Side-chain requirements for a minibinder against an XRE family regulator

A binder to this helical site must cover nonpolar leucine, valine and alanine side chains while accommodating the arginines, lysines and glutamates beside them. The chemical problem is to exclude water from the first group without leaving the charges of the second buried and unpaired. The target is a DNA-binding transcriptional regulator of the XRE family from Pseudomonadota.

Target sequence: MIVENRIKERRKARGLTLKQLAELIGASNQQISHLENGRRRLSVEWMHRIAEALECQPSDLLVEPGKPHDVRERAIIELFREMSEEQQEAFMQAMTALAKLVKLRDEAVVRG

Starting minibinder, 79 residues: SDGITRALLEFLQELVDGYGRQFSPAVLRALATGMTVIIQVLEGRPDSRERRAAIRLAKEVRRLIRKVLREVLAALAAQ

The predicted pose of the binder on its target:
């Protein structure tokens, strides 16, 4: 299971590469990569270390409740709001197709 | 923003590359149309390096979808 966070977003906002953030924290590139993609648990200790390096609050690394959690969801919403009614109709068909792709990937992950 | 649009496009690219061949031509055509809509929306945004990169990626994803569609259609024709 992958848990979403905002580490990559905040790192990029500071103009830092993955390697540069790892050096600031004293962690391996792999450790930071796994934290960014949610494969490693973002503990309170990790949150404080990363927030200090990024000069932000630990809560800035978390996805806020009740708002779009996923960068992909935010992108879809932004795009949708810029569309005409005709474009929105065509895009909704693509969203149905996207949902099928996600479901198929999820089924493959469970089996694998 | 153009940065989060790229994140979405990268995700779509991974899904199509990994799982797209299991879908019907109708599903693949709908995805390709969706990419065209995304490109049209991006073309309406203020010009920037990030916008141009997002448009290039969207066209790459659409090209991948069309390639996969051709493969699926060829496989169906051989049955």
């Amino acid at each position: 299971m992958i848990v979403e966070n905002r580490i990559k977003e905040r790192r990029k906002a500071r103009g830092l590469t993955l390697k540069q953030l790892a050096e600031l924290i004293g962690a391996s590139n792999q450790q930071i990569s796994h934290l960014e993609n949610g494969r490693r648990r973002l503990s309170v200790e990790w949150m404080h270390r990363i927030a200090e390096a990024l000069e932000c609050q630990p809560s800035d690394l978390l996805v806020e409740p009740g708002k779009p959690h996923d960068v992909r969801e935010r992108a879809i919403i932004e795009l949708f709001r810029e569309m005409s009614e005709e474009q929105q109709e065509a895009f909704m068909q693509a969203m149905t197709a996207l949902a099928k792709l996600v479901k198929l990937r999820d089924e493959a992950v469970v089996r694998g | 923003s153009d940065g989060i649009t790229r994140a979405l496009l990268e995700f779509l690219q991974e899904l199509v590359d990994g799982y797209g061949r299991q879908f019907s031509p109708a599903v693949l055509r709908a995805l390709a149309t969706g990419m065209t809509v995304i490109i049209q929306v991006l073309e309406g945004r203020p010009d920037s390096r990030e916008r141009r990169a997002a448009i290039r990626l969207a066209k790459e994803v659409r090209r991948l979808i069309r390639k996969v569609l051709r493969e699926v259609l060829a496989a169906l024709a051989a049955q």

Binder helix 1 lies against target residues 71–79 and 98–105, while helix 2 meets residues between 79 and 97. All structures and changes in binding are computational predictions, not laboratory measurements. Each round edits the parent sequence, meaning the best design so far, and is judged against it.

1. V27D, in helix 2, scores below the starting design, which remains the parent sequence. Binder Val27 rests against target Ala97, and the edit replaces this nonpolar side chain with a carboxylate. The variant cannot be placed reliably on the target, so its contacts offer no explanation.

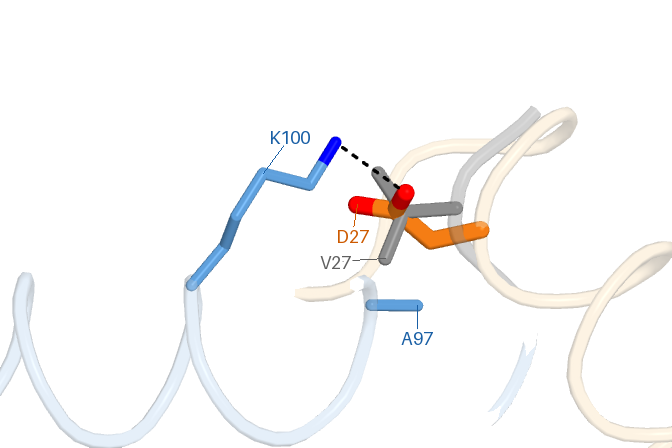
V27D beside target Ala97 and Lys100, with the old side chain in gray, the new one in orange and target residues in blue. Here and below, any dashes link polar atoms that lie close in one sampled model; only those that persist from model to model count as bonds in the text.

2. With I38V/V41K, also in helix 2, predicted affinity is lower, and neither edit is kept. Binder Ile38 contacts target Leu79 and Phe91, and binder Val41 contacts target Leu79, Glu82 and Met83. Shortening one and charging the other may weaken the nonpolar cover over Leu79, but the variant's pose is uncertain and the effects cannot be separated.

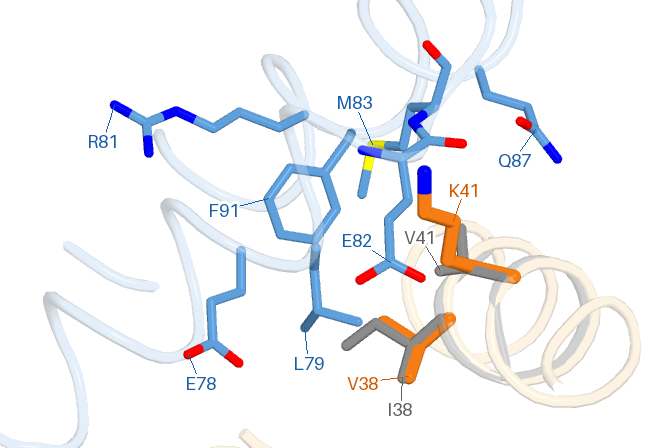
I38V/V41K laid onto the earlier design's pose, with target Glu78, Leu79, Glu82, Met83 and Phe91.

3. The helix 1 pair I4A/F11W scores far above the parent sequence and replaces it. Binder Ile4 touches target Val71, Arg74, Ala75 and Glu78, whereas alanine reaches only Ala75. At binder position 11, tryptophan retains target Arg72 and Val102 and exchanges Arg105 for Leu98. The gain could reflect less nonpolar bulk beside charged residues, the longer reach of the indole, or both.

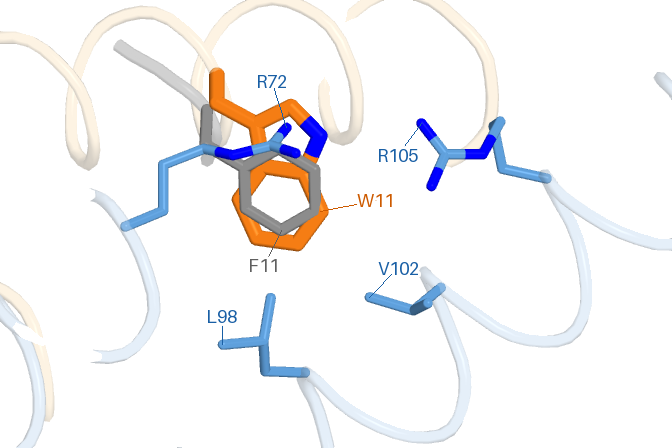
F11W with target Arg72, Leu98, Val102 and Arg105.

4. T5K/Q40T gives a far lower predicted affinity and is discarded. Binder Thr5, in helix 1, lies against target Leu79, and binder Gln40, in helix 2, hydrogen-bonds to target Gln87. Lysine would bring charge toward the leucine, and threonine may be too short for the hydrogen bond. Both remain inferences, since no dependable pose emerges.

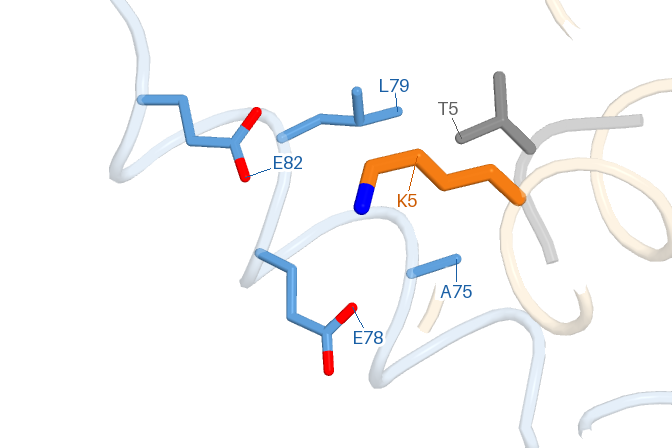
T5K with target Ala75, Glu78, Leu79 and Glu82.

5. L12I, in helix 1, scores above the parent sequence and is carried forward. Both isomers contact target Leu98, so no new partner explains the gain. Moving the branch closer to the backbone may improve the local fit.

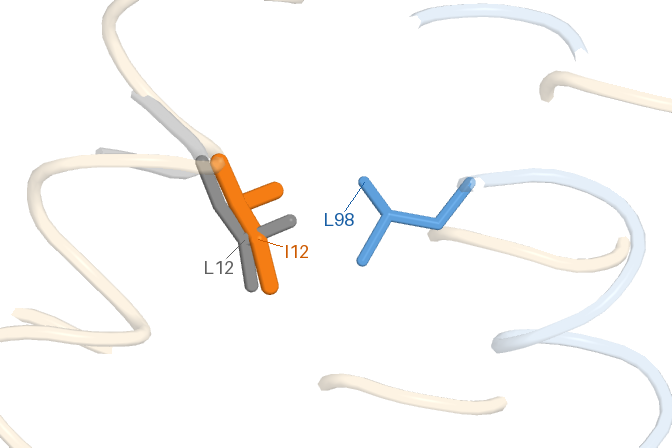
L12I with target Leu98, the old binder laid onto the new pose.

6. Predicted affinity for L31A is far lower, and leucine stays. From helix 2, binder Leu31 reaches target Ala97, Leu98 and Leu101, whereas alanine only grazes target Ala94. Binder Trp11 also loses target Leu98, suggesting that the leucine supports a nonpolar cluster shared by both binder helices.

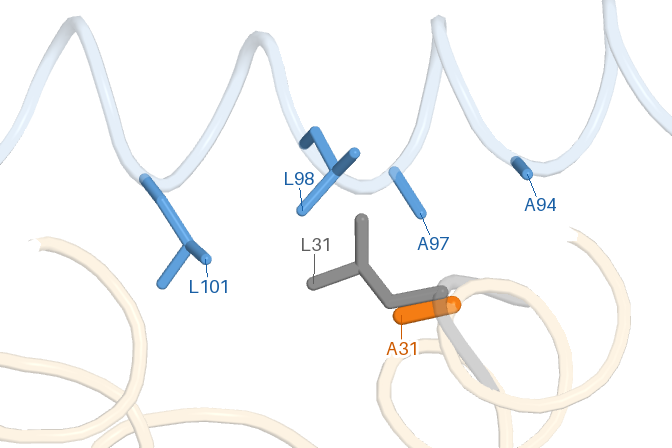
L31A with target Ala94, Ala97, Leu98 and Leu101.

7. R45Y, in the loop after helix 2, scores below the parent sequence and is dropped. Tyrosine still lies against target Glu82 but cannot reproduce the salt bridge from binder Arg45, and binder Thr5 loses target Leu79. Charge pairing appears to contribute something here that contact alone does not.

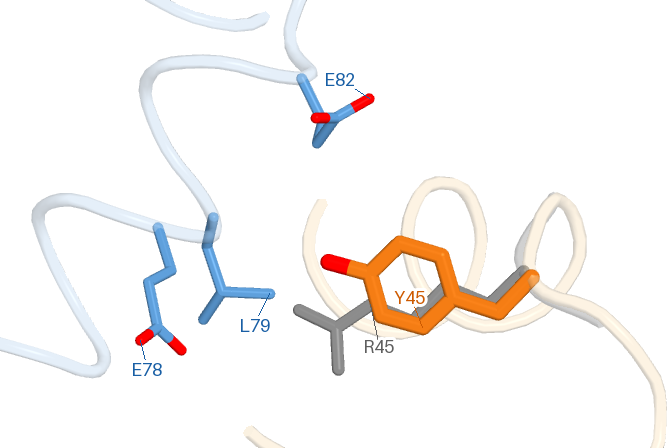
R45Y with target Glu78, Leu79 and Glu82.

8. L8W/A30M scores far below the parent sequence, which is retained. In helix 1, binder Leu8 contacts target Arg72, Ala75 and Ile76, and tryptophan adds Leu79, Phe91, Met95 and Leu98. In helix 2, binder Met30, like alanine, only brushes target Gln93, Ala94 and Ala97. The indole may crowd the interface, although methionine could also be responsible. More contact evidently need not mean a better design.

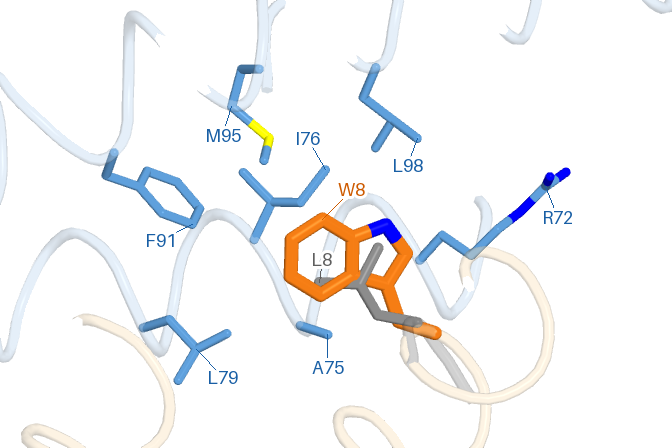
L8W with target Arg72, Ala75, Ile76, Leu79, Phe91, Met95 and Leu98.

9. L8F leaves predicted affinity essentially unchanged and is not adopted. Phenylalanine keeps the leucine's partners and extends to target Leu79, Met95 and Leu98. There seems to be room for a phenyl ring, but filling it brings no net advantage.

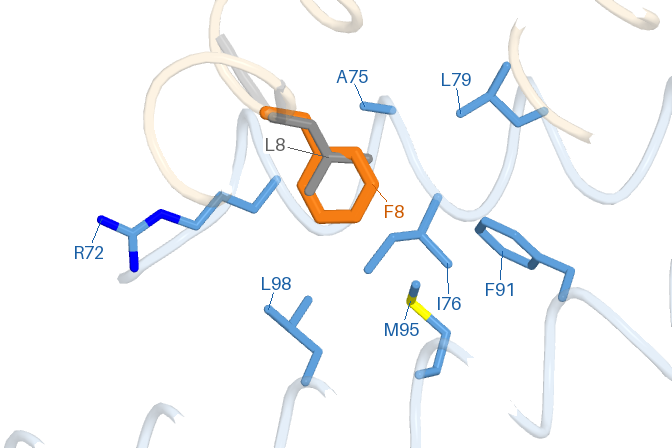
L8F with target Arg72, Ala75, Ile76, Leu79, Phe91, Met95 and Leu98.

10. W11F/V27D has a higher predicted affinity and becomes the parent sequence. Restored binder Phe11 keeps target Arg72 and Val102 but gives up Leu98, while binder Asp27 keeps target Ala97 and forms a salt bridge with Lys100. Elsewhere, binder Phe23 gains target Ala97 and binder Gln22 loses target Leu104. The salt bridge plausibly helps, but neither edit is isolated. Since V27D alone scores lower in round 1, its effect may depend on the background, which now includes binder Ala4 and Ile12.

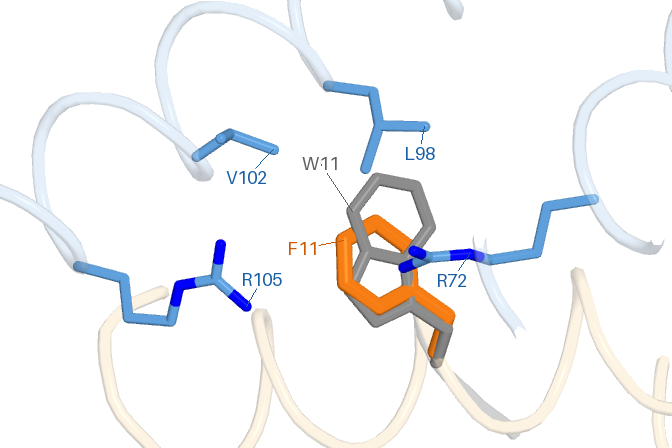
W11F with target Arg72, Leu98, Val102 and Arg105.

11. L8I/D27S scores far below the parent sequence and is set aside. Binder Ile8 keeps target Ala75 and Ile76 and picks up Arg72, which the leucine no longer reaches in the parent. Binder Ser27 loses the salt bridge and scarcely meets target Ala97 or Lys100, and binder Val41 loses target Met83. The missing charge pair is a plausible cause, though β-branching at position 8 may also matter.

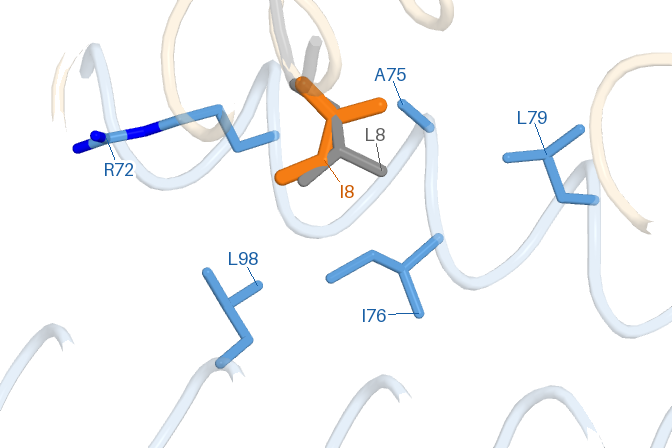
L8I with target Arg72, Ala75, Ile76, Leu79 and Leu98.

12. For A30Y/R45Y, predicted affinity is far lower, and the parent sequence stands. Binder Tyr30 contacts target Gln93 just as alanine does. Binder Tyr45 trades the salt bridge to target Glu82 for a marginal contact, and binder Thr5 again loses target Leu79. This agrees with round 7, but the larger drop cannot be assigned to A30Y because the parent also differs.

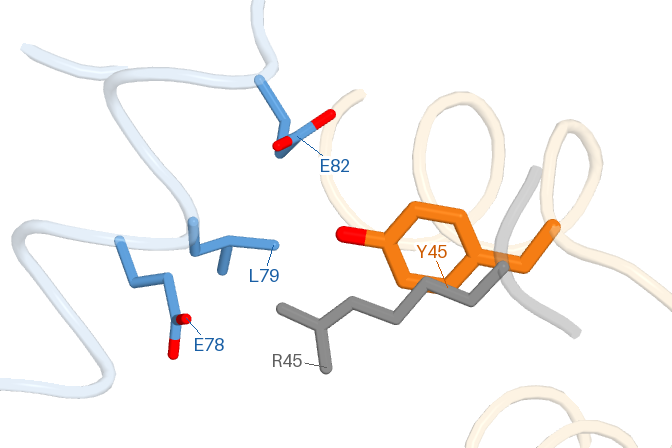
R45Y with target Glu78, Leu79 and Glu82.

13. I38Y scores far below the parent sequence, so isoleucine remains. Binder Ile38 sits against target Leu79 and Phe91, a nonpolar setting that may not accommodate a larger ring bearing a hydroxyl. The variant has no reliable pose against which to check this.

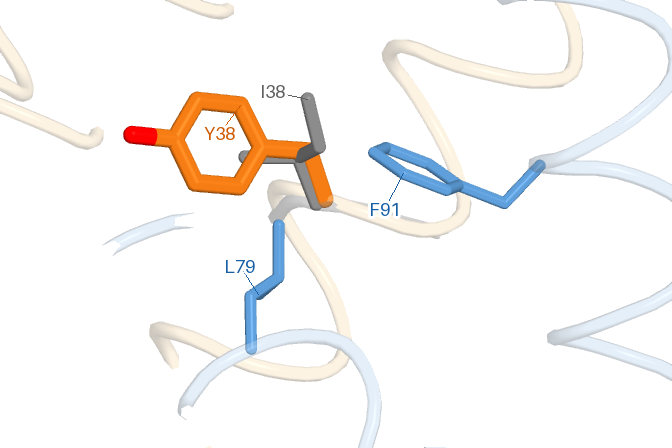
I38Y with target Leu79 and Phe91.

14. With F23M, in the loop between helices 1 and 2, predicted affinity is higher, and the edit is kept. Methionine retains target Ala97 and Leu101 but releases Lys100 and Leu104. Meanwhile, binder Leu15, Tyr19 and Leu31 gain contact with target Val102, Leu104 and Ala94, respectively. A flexible chain in place of a rigid ring may let both helices settle more closely.

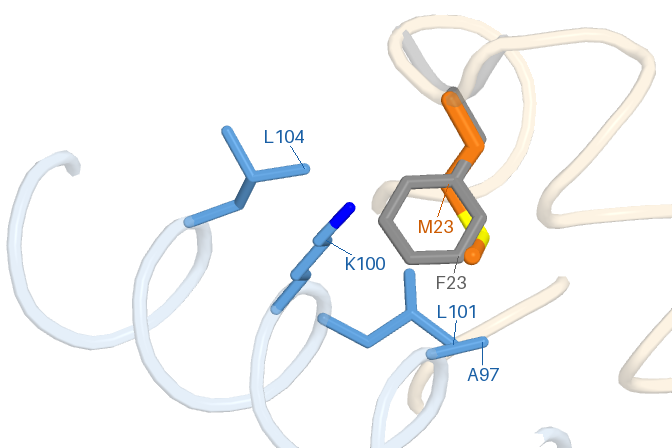
F23M with target Ala97, Lys100, Leu101 and Leu104.

15. A4E scores about level with the parent sequence and is not retained. Binder Glu4 exchanges target Ala75 for Val71 and Arg74, forming a salt bridge with the latter, and binder Arg45 gains one with target Glu78. However, the new carboxylate also lies near Glu78, and repulsion may offset these gains.

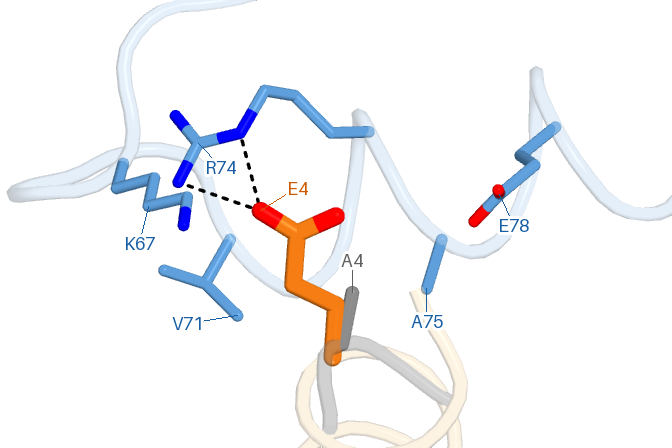
A4E with target Lys67, Val71, Arg74, Ala75 and Glu78.

16. S1N, at the binder's amino terminus, makes no appreciable difference to predicted affinity, and serine stays. Both residues form a backbone hydrogen bond with target Glu78, which probably explains the indifference to this side-chain swap.

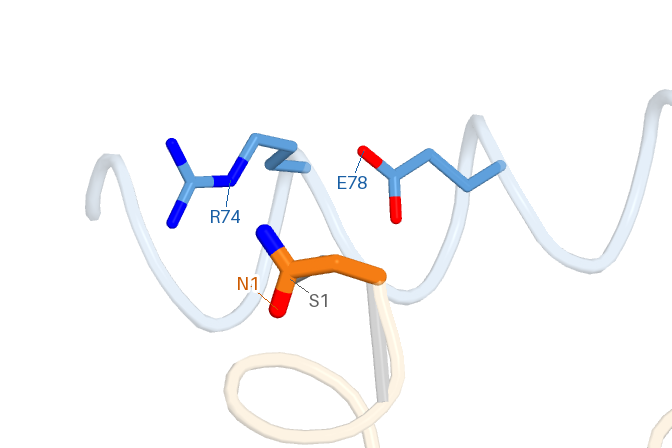
S1N with target Arg74 and Glu78.

17. G44A, at the end of helix 2, scores on a par with the parent sequence and is left out. Neither residue makes lasting contact with the target. Alanine generally favors helices more than glycine, but no benefit appears here.

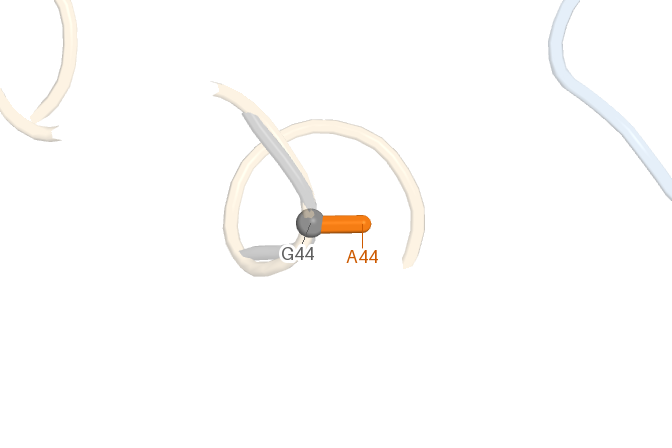
G44A with the old binder laid onto the new pose and no target residue near enough to draw.

18. Predicted affinity is lower for F11Q/I12Y, and both edits are dropped. Binder Gln11 keeps target Arg72 but loses Val102, while binder Tyr12 adds target Met95 to Leu98. Binder Leu8 also gains target Arg72, and binder Leu31 loses target Ala94. Reduced cover over Val102 or excess bulk at position 12 could each account for the decline.

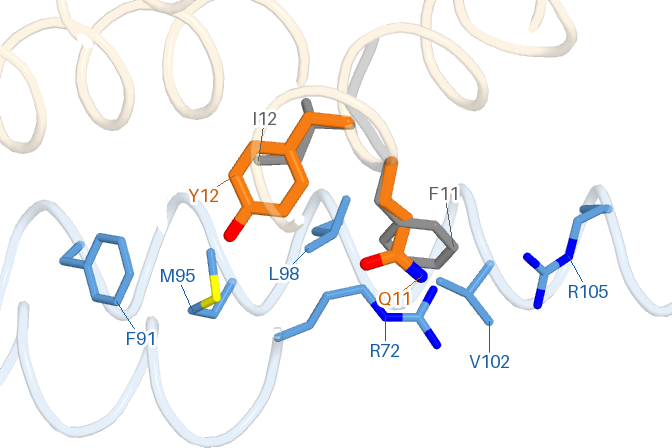
F11Q/I12Y with target Arg72, Phe91, Met95, Leu98, Val102 and Arg105.

19. A4D/E10R scores about the same as the parent sequence, which is kept. Binder Asp4 touches target Val71 and Ala75 and pairs with Arg74, but sits near the like charge of Glu78. Binder position 10, in helix 1, has no steady target partner before or after, and binder Leu15 loses target Val102. As in round 15, attraction and repulsion may cancel.

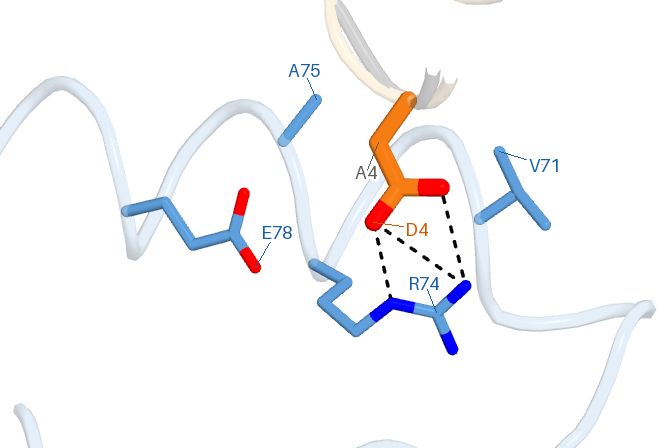
A4D with target Val71, Arg74, Ala75 and Glu78.

The best design is that of round 14, which carries I4A/L12I/F23M/V27D relative to the start. It scores far above the starting design, and its interface is predicted with confidence.

Final sequence: SDGATRALLEFIQELVDGYGRQMSPADLRALATGMTVIIQVLEGRPDSRERRAAIRLAKEVRRLIRKVLREVLAALAAQ

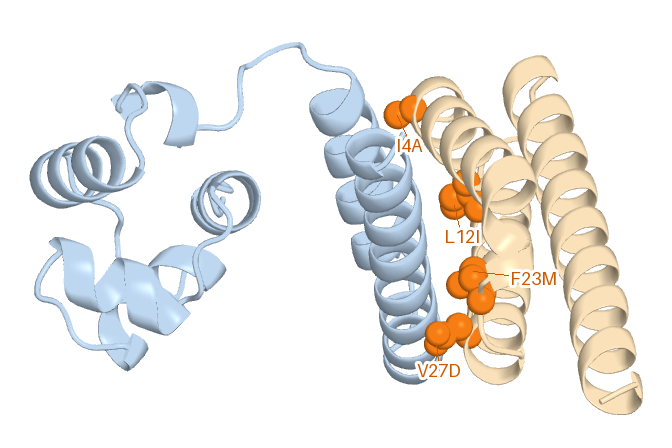
The final complex, with the target in pale blue, the binder in pale orange and side chains that differ from the start as orange spheres.

For this target, the predictions favor a closely fitted nonpolar core. On the binder, this means Leu31 rather than alanine, Ile38 against target Leu79 and Phe91, Val41 alongside it, Ile12 against target Leu98, and a flexible Met23 against target Ala97 and Leu101. Binder position 8 accepts leucine or phenylalanine, and the better designs keep an aromatic ring at position 11. Around the core, the favored design pairs binder Arg45 with target Glu82, binder Gln40 with target Gln87 and, in this background, binder Asp27 with target Lys100. Alanine suffices at binder position 4, where acids bring no net gain.

The predictions argue against shrinking binder Leu31 to alanine or placing tyrosine at 38 or 45. Less certainly, because the edits come in pairs, they disfavor lysine at 5 or 41, tryptophan or isoleucine at 8, serine at 27, and bulkier residues at 12 or 30. Overall, they reward matched shape and charge more consistently than added contact.